Researcher: The target is a heme-binding protein from Triparma, possibly a single domain of it: MPKSIKTLTLAEAEQISAKIEDEASSRSLLMCFTIVDCGGREVLSKRMDGAKFTSVSIARNKALTSSGHMKPTSVLGTAGNRSIELSNNQMFSVVGGGRPICFEGEVVGAVGISGGTPAEDDEIARNAIGSVFPQSKL

The starting binder is a nanobody: QVQLQESGGGLVQAGGSLRLSCAASGSINSDYEMGWYRQAPGKQRELVAVIYGKRTFYADSVKGRFTISRDNAKNTVYLQMDSLRPEDTAVYYCNAALAGGSYENYWGQGTQVTVSS

Co-folded model of the target and the binder:
Amino acid sequence: MPKSIKTLTLAEAEQISAKIEDEASSRSLLMCFTIVDCGGREVLSKRMDGAKFTSVSIARNKALTSSGHMKPTSVLGTAGNRSIELSNNQMFSVVGGGRPICFEGEVVGAVGISGGTPAEDDEIARNAIGSVFPQSKL
Amino acid sequence: QVQLQESGGGLVQAGGSLRLSCAASGSINSDYEMGWYRQAPGKQRELVAVIYGKRTFYADSVKGRFTISRDNAKNTVYLQMDSLRPEDTAVYYCNAALAGGSYENYWGQGTQVTVSS
């Protein structure tokens, strides 16, 4: 029997997105962010006006990495591992700002943010996820 | 190559203090966010404190008790830990991550901090 899998909805992604924009604006940060479903498929992606366009792909890679590894990107570092850097067409990121979205013990999606420091990116992701999924623990 | 070397861990009584140091080698400069994470047995590694330029961030559990500082000339980050509690017991890891980057995220080998009641 195939398994049923829970995944993030667009409505939930839009709520998370709104919180990211509010948090970024309150800190005077200009950010790019991507929200993916449980399969790492993009649900939405935004670039705030004035944010560096190169942060778009960084944010996407943080979301993909976090969804695939089911962990915050901040804790995934591997110093100097070129094979990981080149894997998956260089779509990985091991710098803070990617976080999984957890619901009832399952990863239903992930958020990736770029534009602040690694800790700022990570904290905004954590707060935004928590505003919609208060029991998300990662 | 980048290397991070922690020191200053040890055994201390509750209410006591310790100061951790992390010396960075190689090309670590002001573009790196540096700081400390900790991991207790059976728990996930968690952020304790980080510093980037003038900006600092502390976990809620350590605010008001721990202070992070950085000496760029010595390429060293410090964590002053005051009013220590048994729940602060963990391996403390130094971390350096390139701000605005994707791949440069380095860890030290860890130093044990044990707080006895």

Where does it sit?

Modeller: The structures and binding effects discussed here all come from computation, not measurement. Numbering runs sequentially along each chain, with no antibody scheme. The nanobody's E33, Y52, R55, F57 and A97 meet the target's T117 to E123, where a loop enters a helix. Its CDR3 residues S102 to Y106 and framework W107 reach target residues between S74 and V94. Each variant is compared with the incumbent, the best design so far.

Researcher: What does Y to R at position 52 do?

Modeller: It is predicted to be very harmful. This CDR2 tyrosine rests against target T117, and with arginine the model cannot place the binder reliably. A flexible, charged chain may be a poor replacement for the ring.

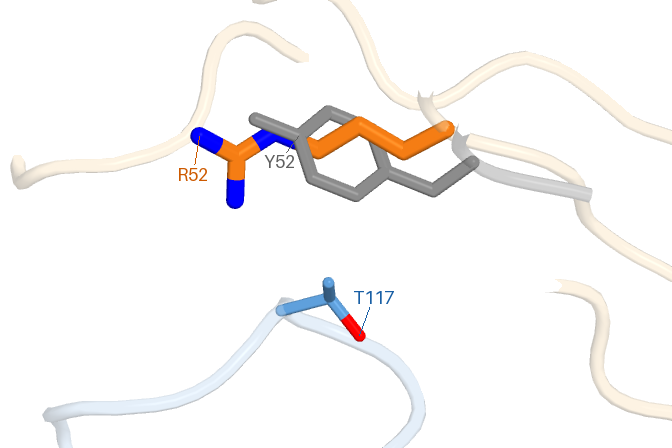
Y to R at binder position 52 near target T117, with the old side chain gray, the new one orange and target residues blue. These views use one predicted model apiece and draw its polar contacts as dashes; only those that persist from model to model count as bonds in the text.

Researcher: And G to I at position 100?

Modeller: The variant is far less likely to bind, by the model. The CDR3 glycine grazes target I58, while isoleucine finds no lasting contact, although binder S102 gains packing on target S93. The loop may need glycine's backbone freedom.

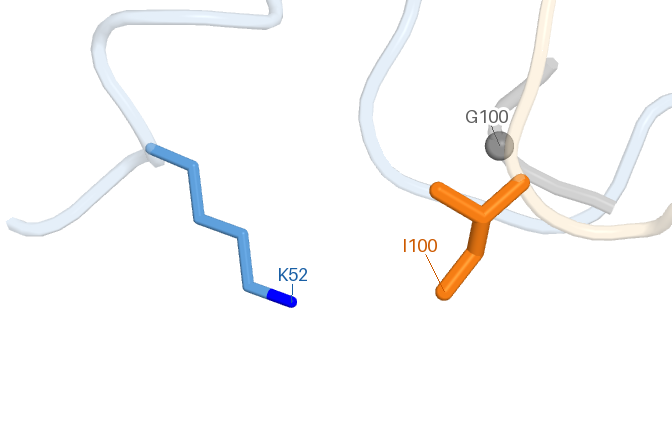
G to I at binder position 100, with target K52.

Researcher: Take G to L at position 101 with N to V at position 105.

Modeller: That CDR3 pair is predicted to be strongly harmful, and no dependable pose remains. G101 only brushes target I58 and V95, but N105 hydrogen-bonds to the backbone of target S74 and V94 and packs against G77 and V94. Valine's side chain cannot form hydrogen bonds, though leucine could equally be responsible.

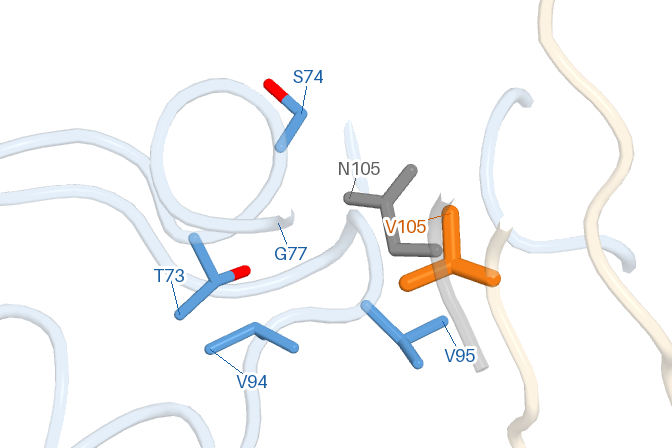
N to V at binder position 105, with target S74, G77, V94 and V95.

Researcher: What about N to D at position 29?

Modeller: This substitution is predicted to be helpful, and the variant becomes the incumbent. Neither side chain at this CDR1 position keeps contact with the target. Binder Y103 gains packing on target F92, but the contacts leave the benefit unexplained.

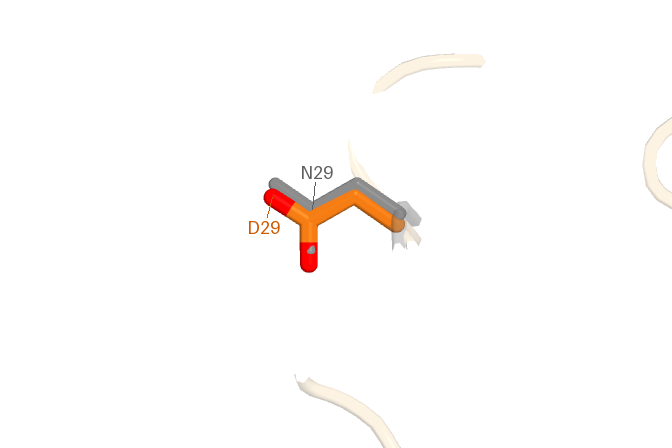
N to D at binder position 29, with no target residue close enough to draw.

Researcher: With D29 in place, how do F to L at position 57 and S to D at position 102 fare?

Modeller: By the model, this variant is more likely to bind, so both substitutions are carried forward. In CDR2, phenylalanine packs on target E123, whereas leucine reaches A119 too, a small nonpolar surface that suits it. In CDR3, serine's backbone hydrogen bonds to target S93 and V94 give way to aspartate lying against I58.

The pose also shifts. Binder E33 gains packing on target T117, framework Q44 meets target V75, and framework R45 bonds to the target's S74 backbone. Binder N105 lets go of target S74 and G77, and binder Y103 leaves target F92. Neither substitution can be credited alone.

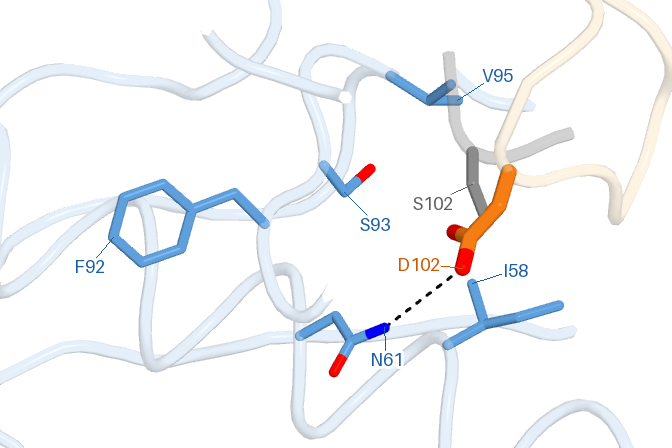
S to D at binder position 102, with target I58, N61, F92, S93 and V95.

Researcher: Does E to D at position 104 matter?

Modeller: It is predicted to be harmless but no help, so the incumbent stays. Neither acid holds a target contact from this CDR3 position, so shortening the chain probably disturbs little.

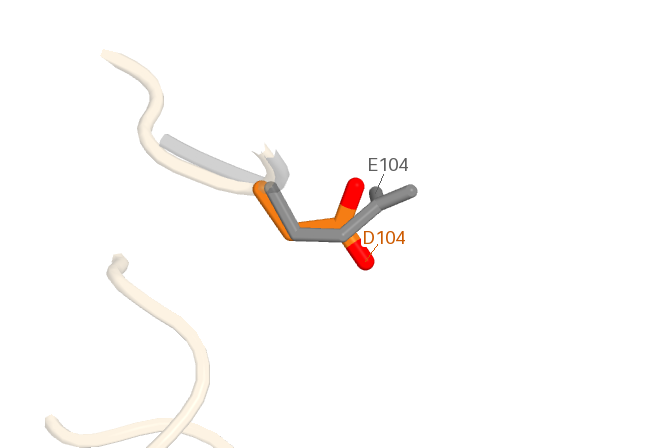
E to D at binder position 104, with no target residue in drawing range.

Researcher: How about G to K at position 53?

Modeller: The model rates binding about as likely as before, and glycine is retained. This CDR2 position has no stable target contact with either residue. Binder D102 picks up a hydrogen bond to target S93, to no evident advantage.

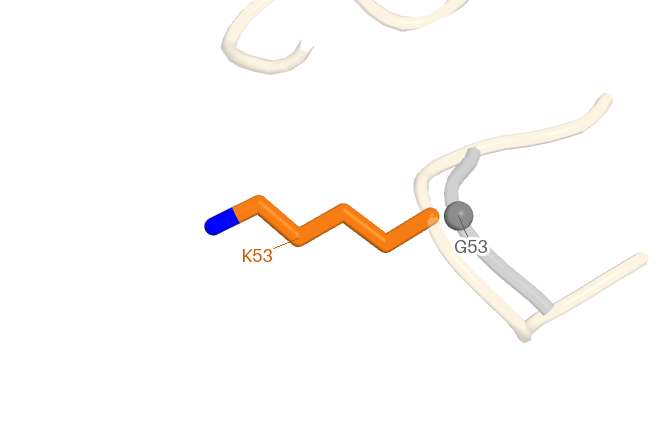
G to K at binder position 53, with no target residue near enough to show.

Researcher: And A to L at position 97?

Modeller: Binding becomes much less likely, by the model. Alanine, at the base of CDR3, sits against target P118, and leucine leaves the placement uncertain. I infer that a methyl group fits beside the proline and a larger group crowds it.

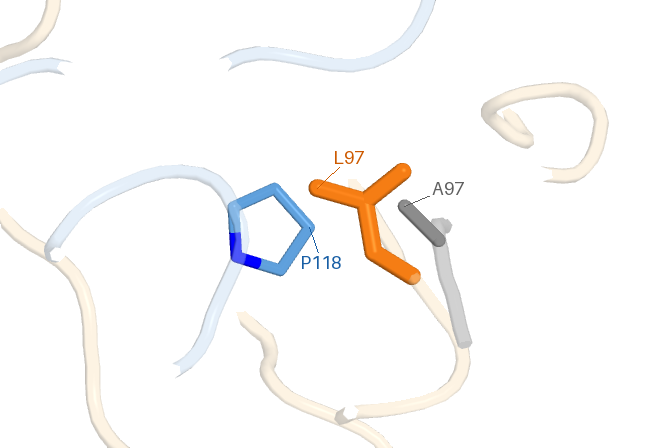
A to L at binder position 97, with target P118.

Researcher: What of T to I at position 56 together with E to D at position 104?

Modeller: The combination is predicted to be neutral and is not adopted. Position 56 in CDR2, like 104, makes no persistent target contact before or after, so the added hydrophobic surface apparently has nothing to cover.

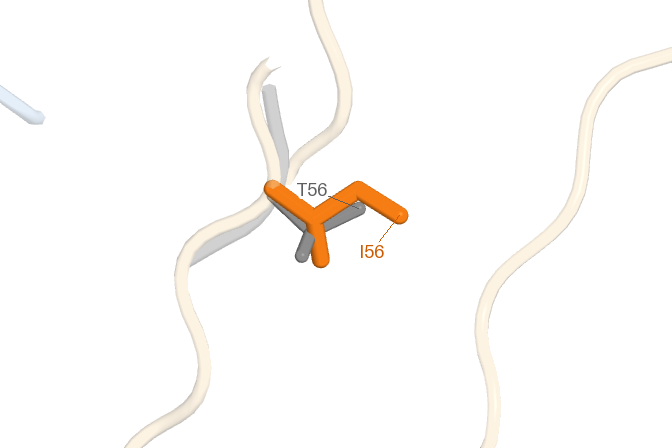
T to I at binder position 56, with no target residue close enough to appear.

Researcher: Suppose T to I at position 56 comes with Y to T at position 103.

Modeller: These are predicted to be harmless, without displacing the incumbent. Position 56 again lacks a steady partner. The CDR3 tyrosine now only skims target E85 and Q90, and threonine loses even that, suggesting the ring contributes little in this pose.

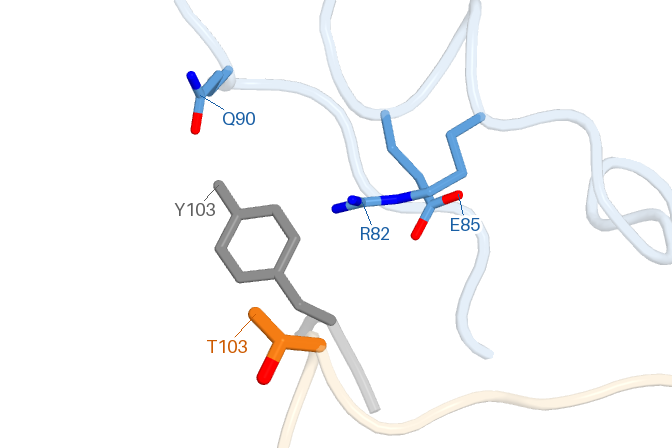
Y to T at binder position 103, with target R82, E85 and Q90.

Researcher: What happens with R to D at position 55 and Y to Q at position 103?

Modeller: The variant is much less likely to bind, by the model, and has no trustworthy pose. R55 in CDR2 forms a salt bridge with target E120, and aspartate would set acid against acid. That seems a likelier cause than losing Y103's faint contacts, but the pair cannot separate them.

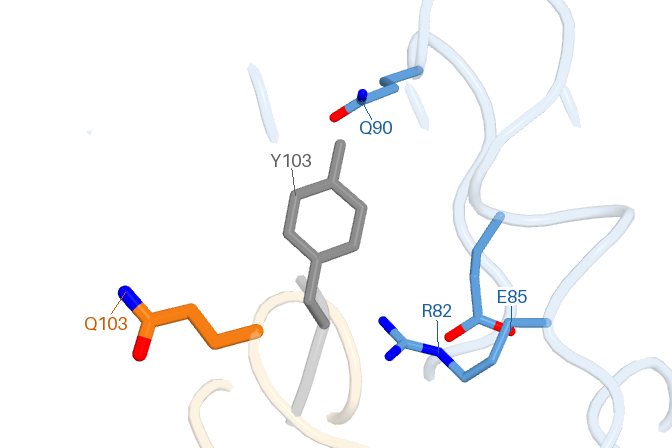
Y to Q at binder position 103, overlaid on the earlier pose, with target R82, E85 and Q90.

Researcher: And R to E at position 55, alone?

Modeller: That is predicted to be severely harmful. The model cannot settle on a pose once the arginine bridging to target E120 becomes an acid. A single substitution suffices here, which supports a need for positive charge.

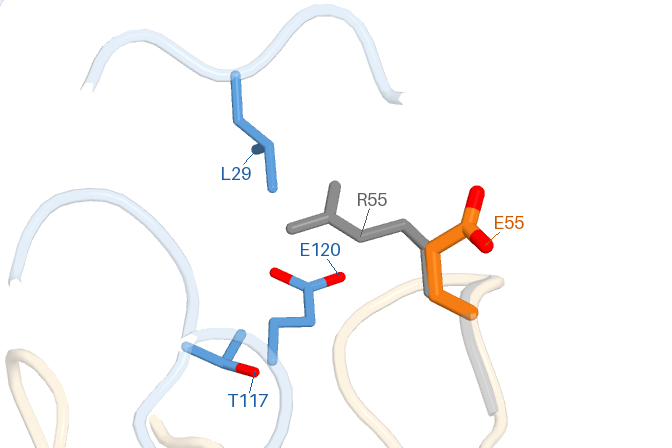
R to E at binder position 55, overlaid on the earlier pose, with target L29, T117 and E120.

Researcher: Consider A to F at position 99 with D to S at position 102.

Modeller: This CDR3 pair is predicted to be harmful. Alanine hardly reaches target T117 and P118, while phenylalanine packs on both and on G116, and binder Y103 gains target V95. Serine, however, keeps only a slight touch on target I58, where aspartate packs. The extra contacts may not offset that loss, or the ring may itself fit poorly.

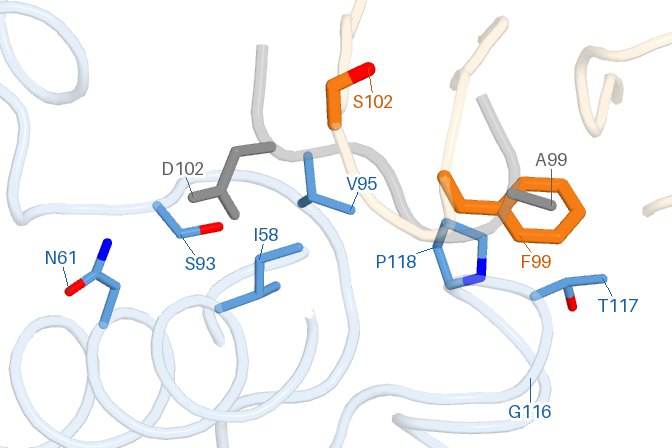
A to F at binder position 99 and D to S at 102, with target I58, G116, T117 and P118.

Researcher: What about E to L at position 33 and D to I at position 102?

Modeller: Together they make binding far less likely, by the model, with no reliable placement. E33 in CDR1 hydrogen-bonds to target T117 and the A119 backbone, and packs along T117 to A119. A carboxylate suits the exposed backbone amides at a helix's start, and leucine cannot accept their bonds. Replacing D102, which lies against target I58, may contribute too.

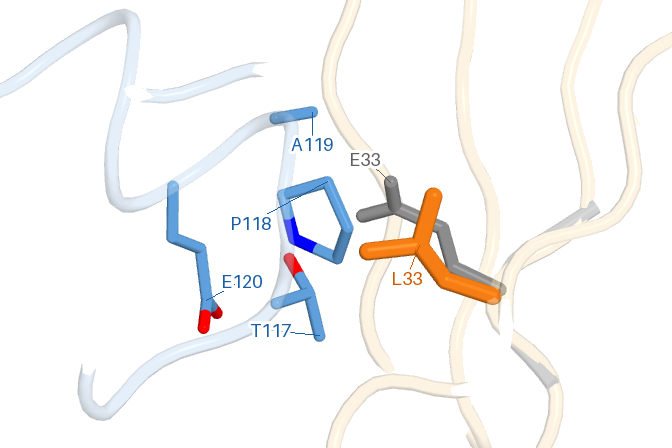
E to L at binder position 33, overlaid on the earlier pose, with target T117, P118, A119 and E120.

Researcher: How do R to Y at position 55 and G to R at position 101 compare?

Modeller: They are predicted to be highly harmful, and the pose becomes uncertain. Tyrosine cannot form the salt bridge to target E120, consistent with the other replacements of R55. Arginine also adds bulk where glycine just brushes target V95, so the blame may be shared.

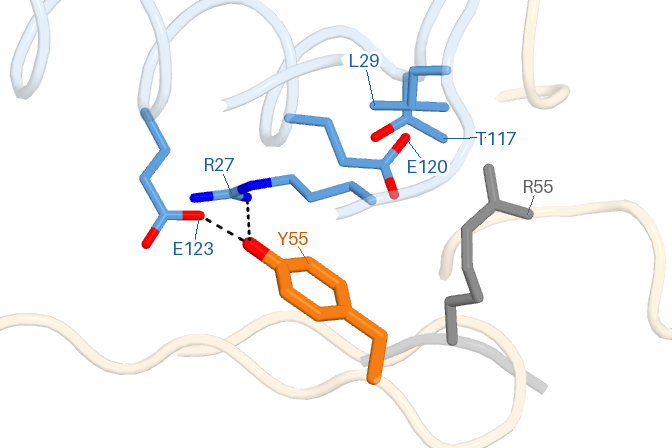
R to Y at binder position 55, with target R27, L29, T117, E120 and E123.

Researcher: And A to Y at position 97?

Modeller: The predicted harm is large. As with leucine, alanine's contact with target P118 gives way to no convincing pose. Aliphatic and aromatic replacements fare alike, which points to limited room.

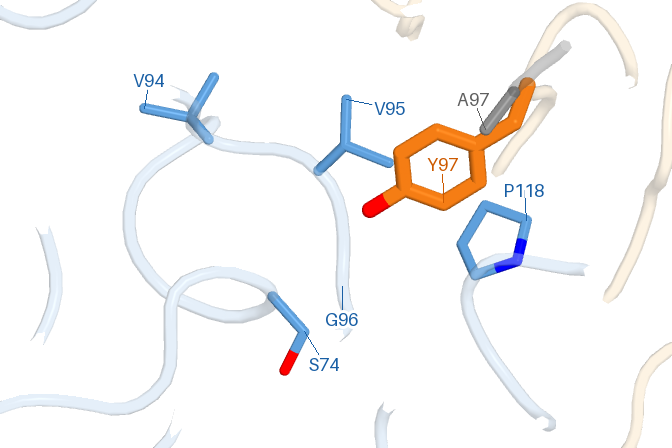
A to Y at binder position 97, with target S74, V94, V95, G96 and P118.

Researcher: What does Y to W at position 52 do?

Modeller: By the model, the variant is far less likely to bind. Tryptophan keeps tyrosine's packing on target T117 and adds E120, so the contacts alone do not explain it. Given the arginine result, tyrosine's particular shape may matter.

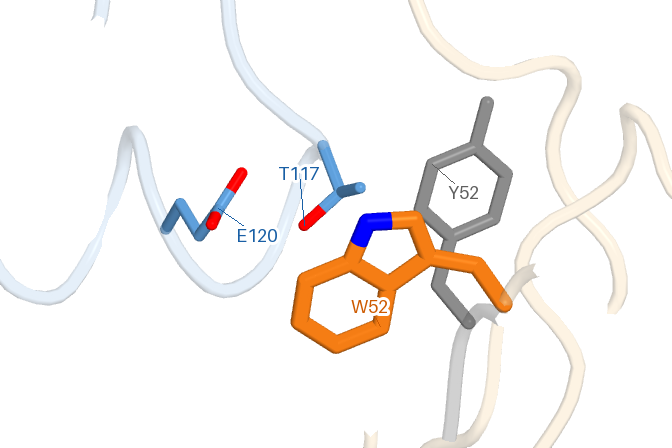
Y to W at binder position 52, with target T117 and E120.

Researcher: And Y to N at position 52 with Y to K at position 103?

Modeller: The pair is predicted to be harmful. Asparagine still packs on target T117. Lysine replaces a glancing contact with packing on target E85 and Q90 and hydrogen bonds to their backbones and that of F92. Binder D102 gains a backbone bond to target S93, and binder N105 packs on target V94. However, binder E33 and V50 lose packing on target T117 and A119 respectively, and binder R45 loses its bond to target S74. Those losses may outweigh the gains, though neither substitution is isolated.

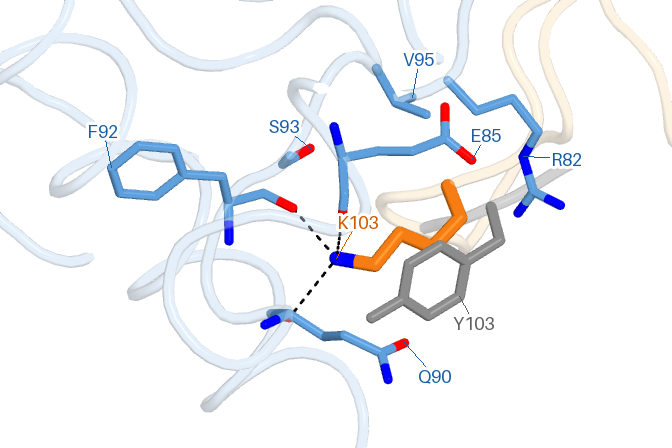
Y to K at binder position 103, with target E85, Q90 and F92.

Researcher: Which design comes out best overall?

Modeller: The incumbent carrying D29, L57 and D102, which has a confidently predicted interface and is more likely to bind than the start, by the model: QVQLQESGGGLVQAGGSLRLSCAASGSIDSDYEMGWYRQAPGKQRELVAVIYGKRTLYADSVKGRFTISRDNAKNTVYLQMDSLRPEDTAVYYCNAALAGGDYENYWGQGTQVTVSS

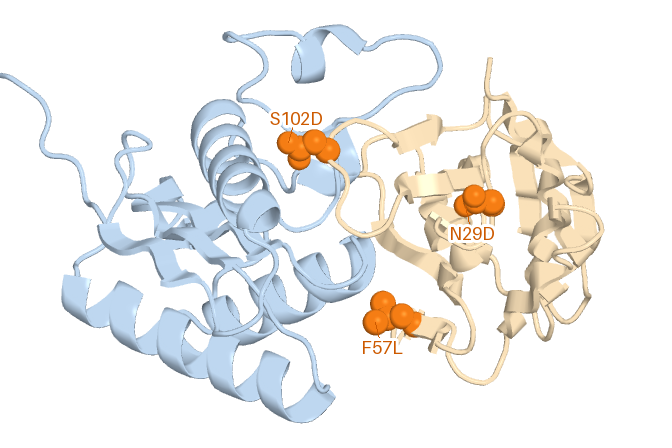
The final complex, target pale blue and binder pale orange, with side chains that differ from the start as orange spheres.

Researcher: What does this target want from a binder?

Modeller: The predictions favor a close fit around the target's T117 to E123. On the binder, that means a positive arginine at 55 for target E120, a small alanine at 97 for target P118 and tyrosine at 52 for target T117. Glutamate at 33 supplies hydrogen bonds there, although its only replacement comes in a pair.

Binder L57 and D102 are favored together, and D29 helps for unclear reasons. Binder N105 bonds to the target's V94 backbone, while framework Q44, R45 and W107 cover target residues between P72 and A79. Binder positions 53, 56, 103 and 104 tolerate some change without gain.

The predictions argue against acids at binder position 55, bulk at 97, and replacing Y52 or G100. Large residues at 101 are suspect, though seen only in pairs, and extra contacts alone do not make binding more likely in the model.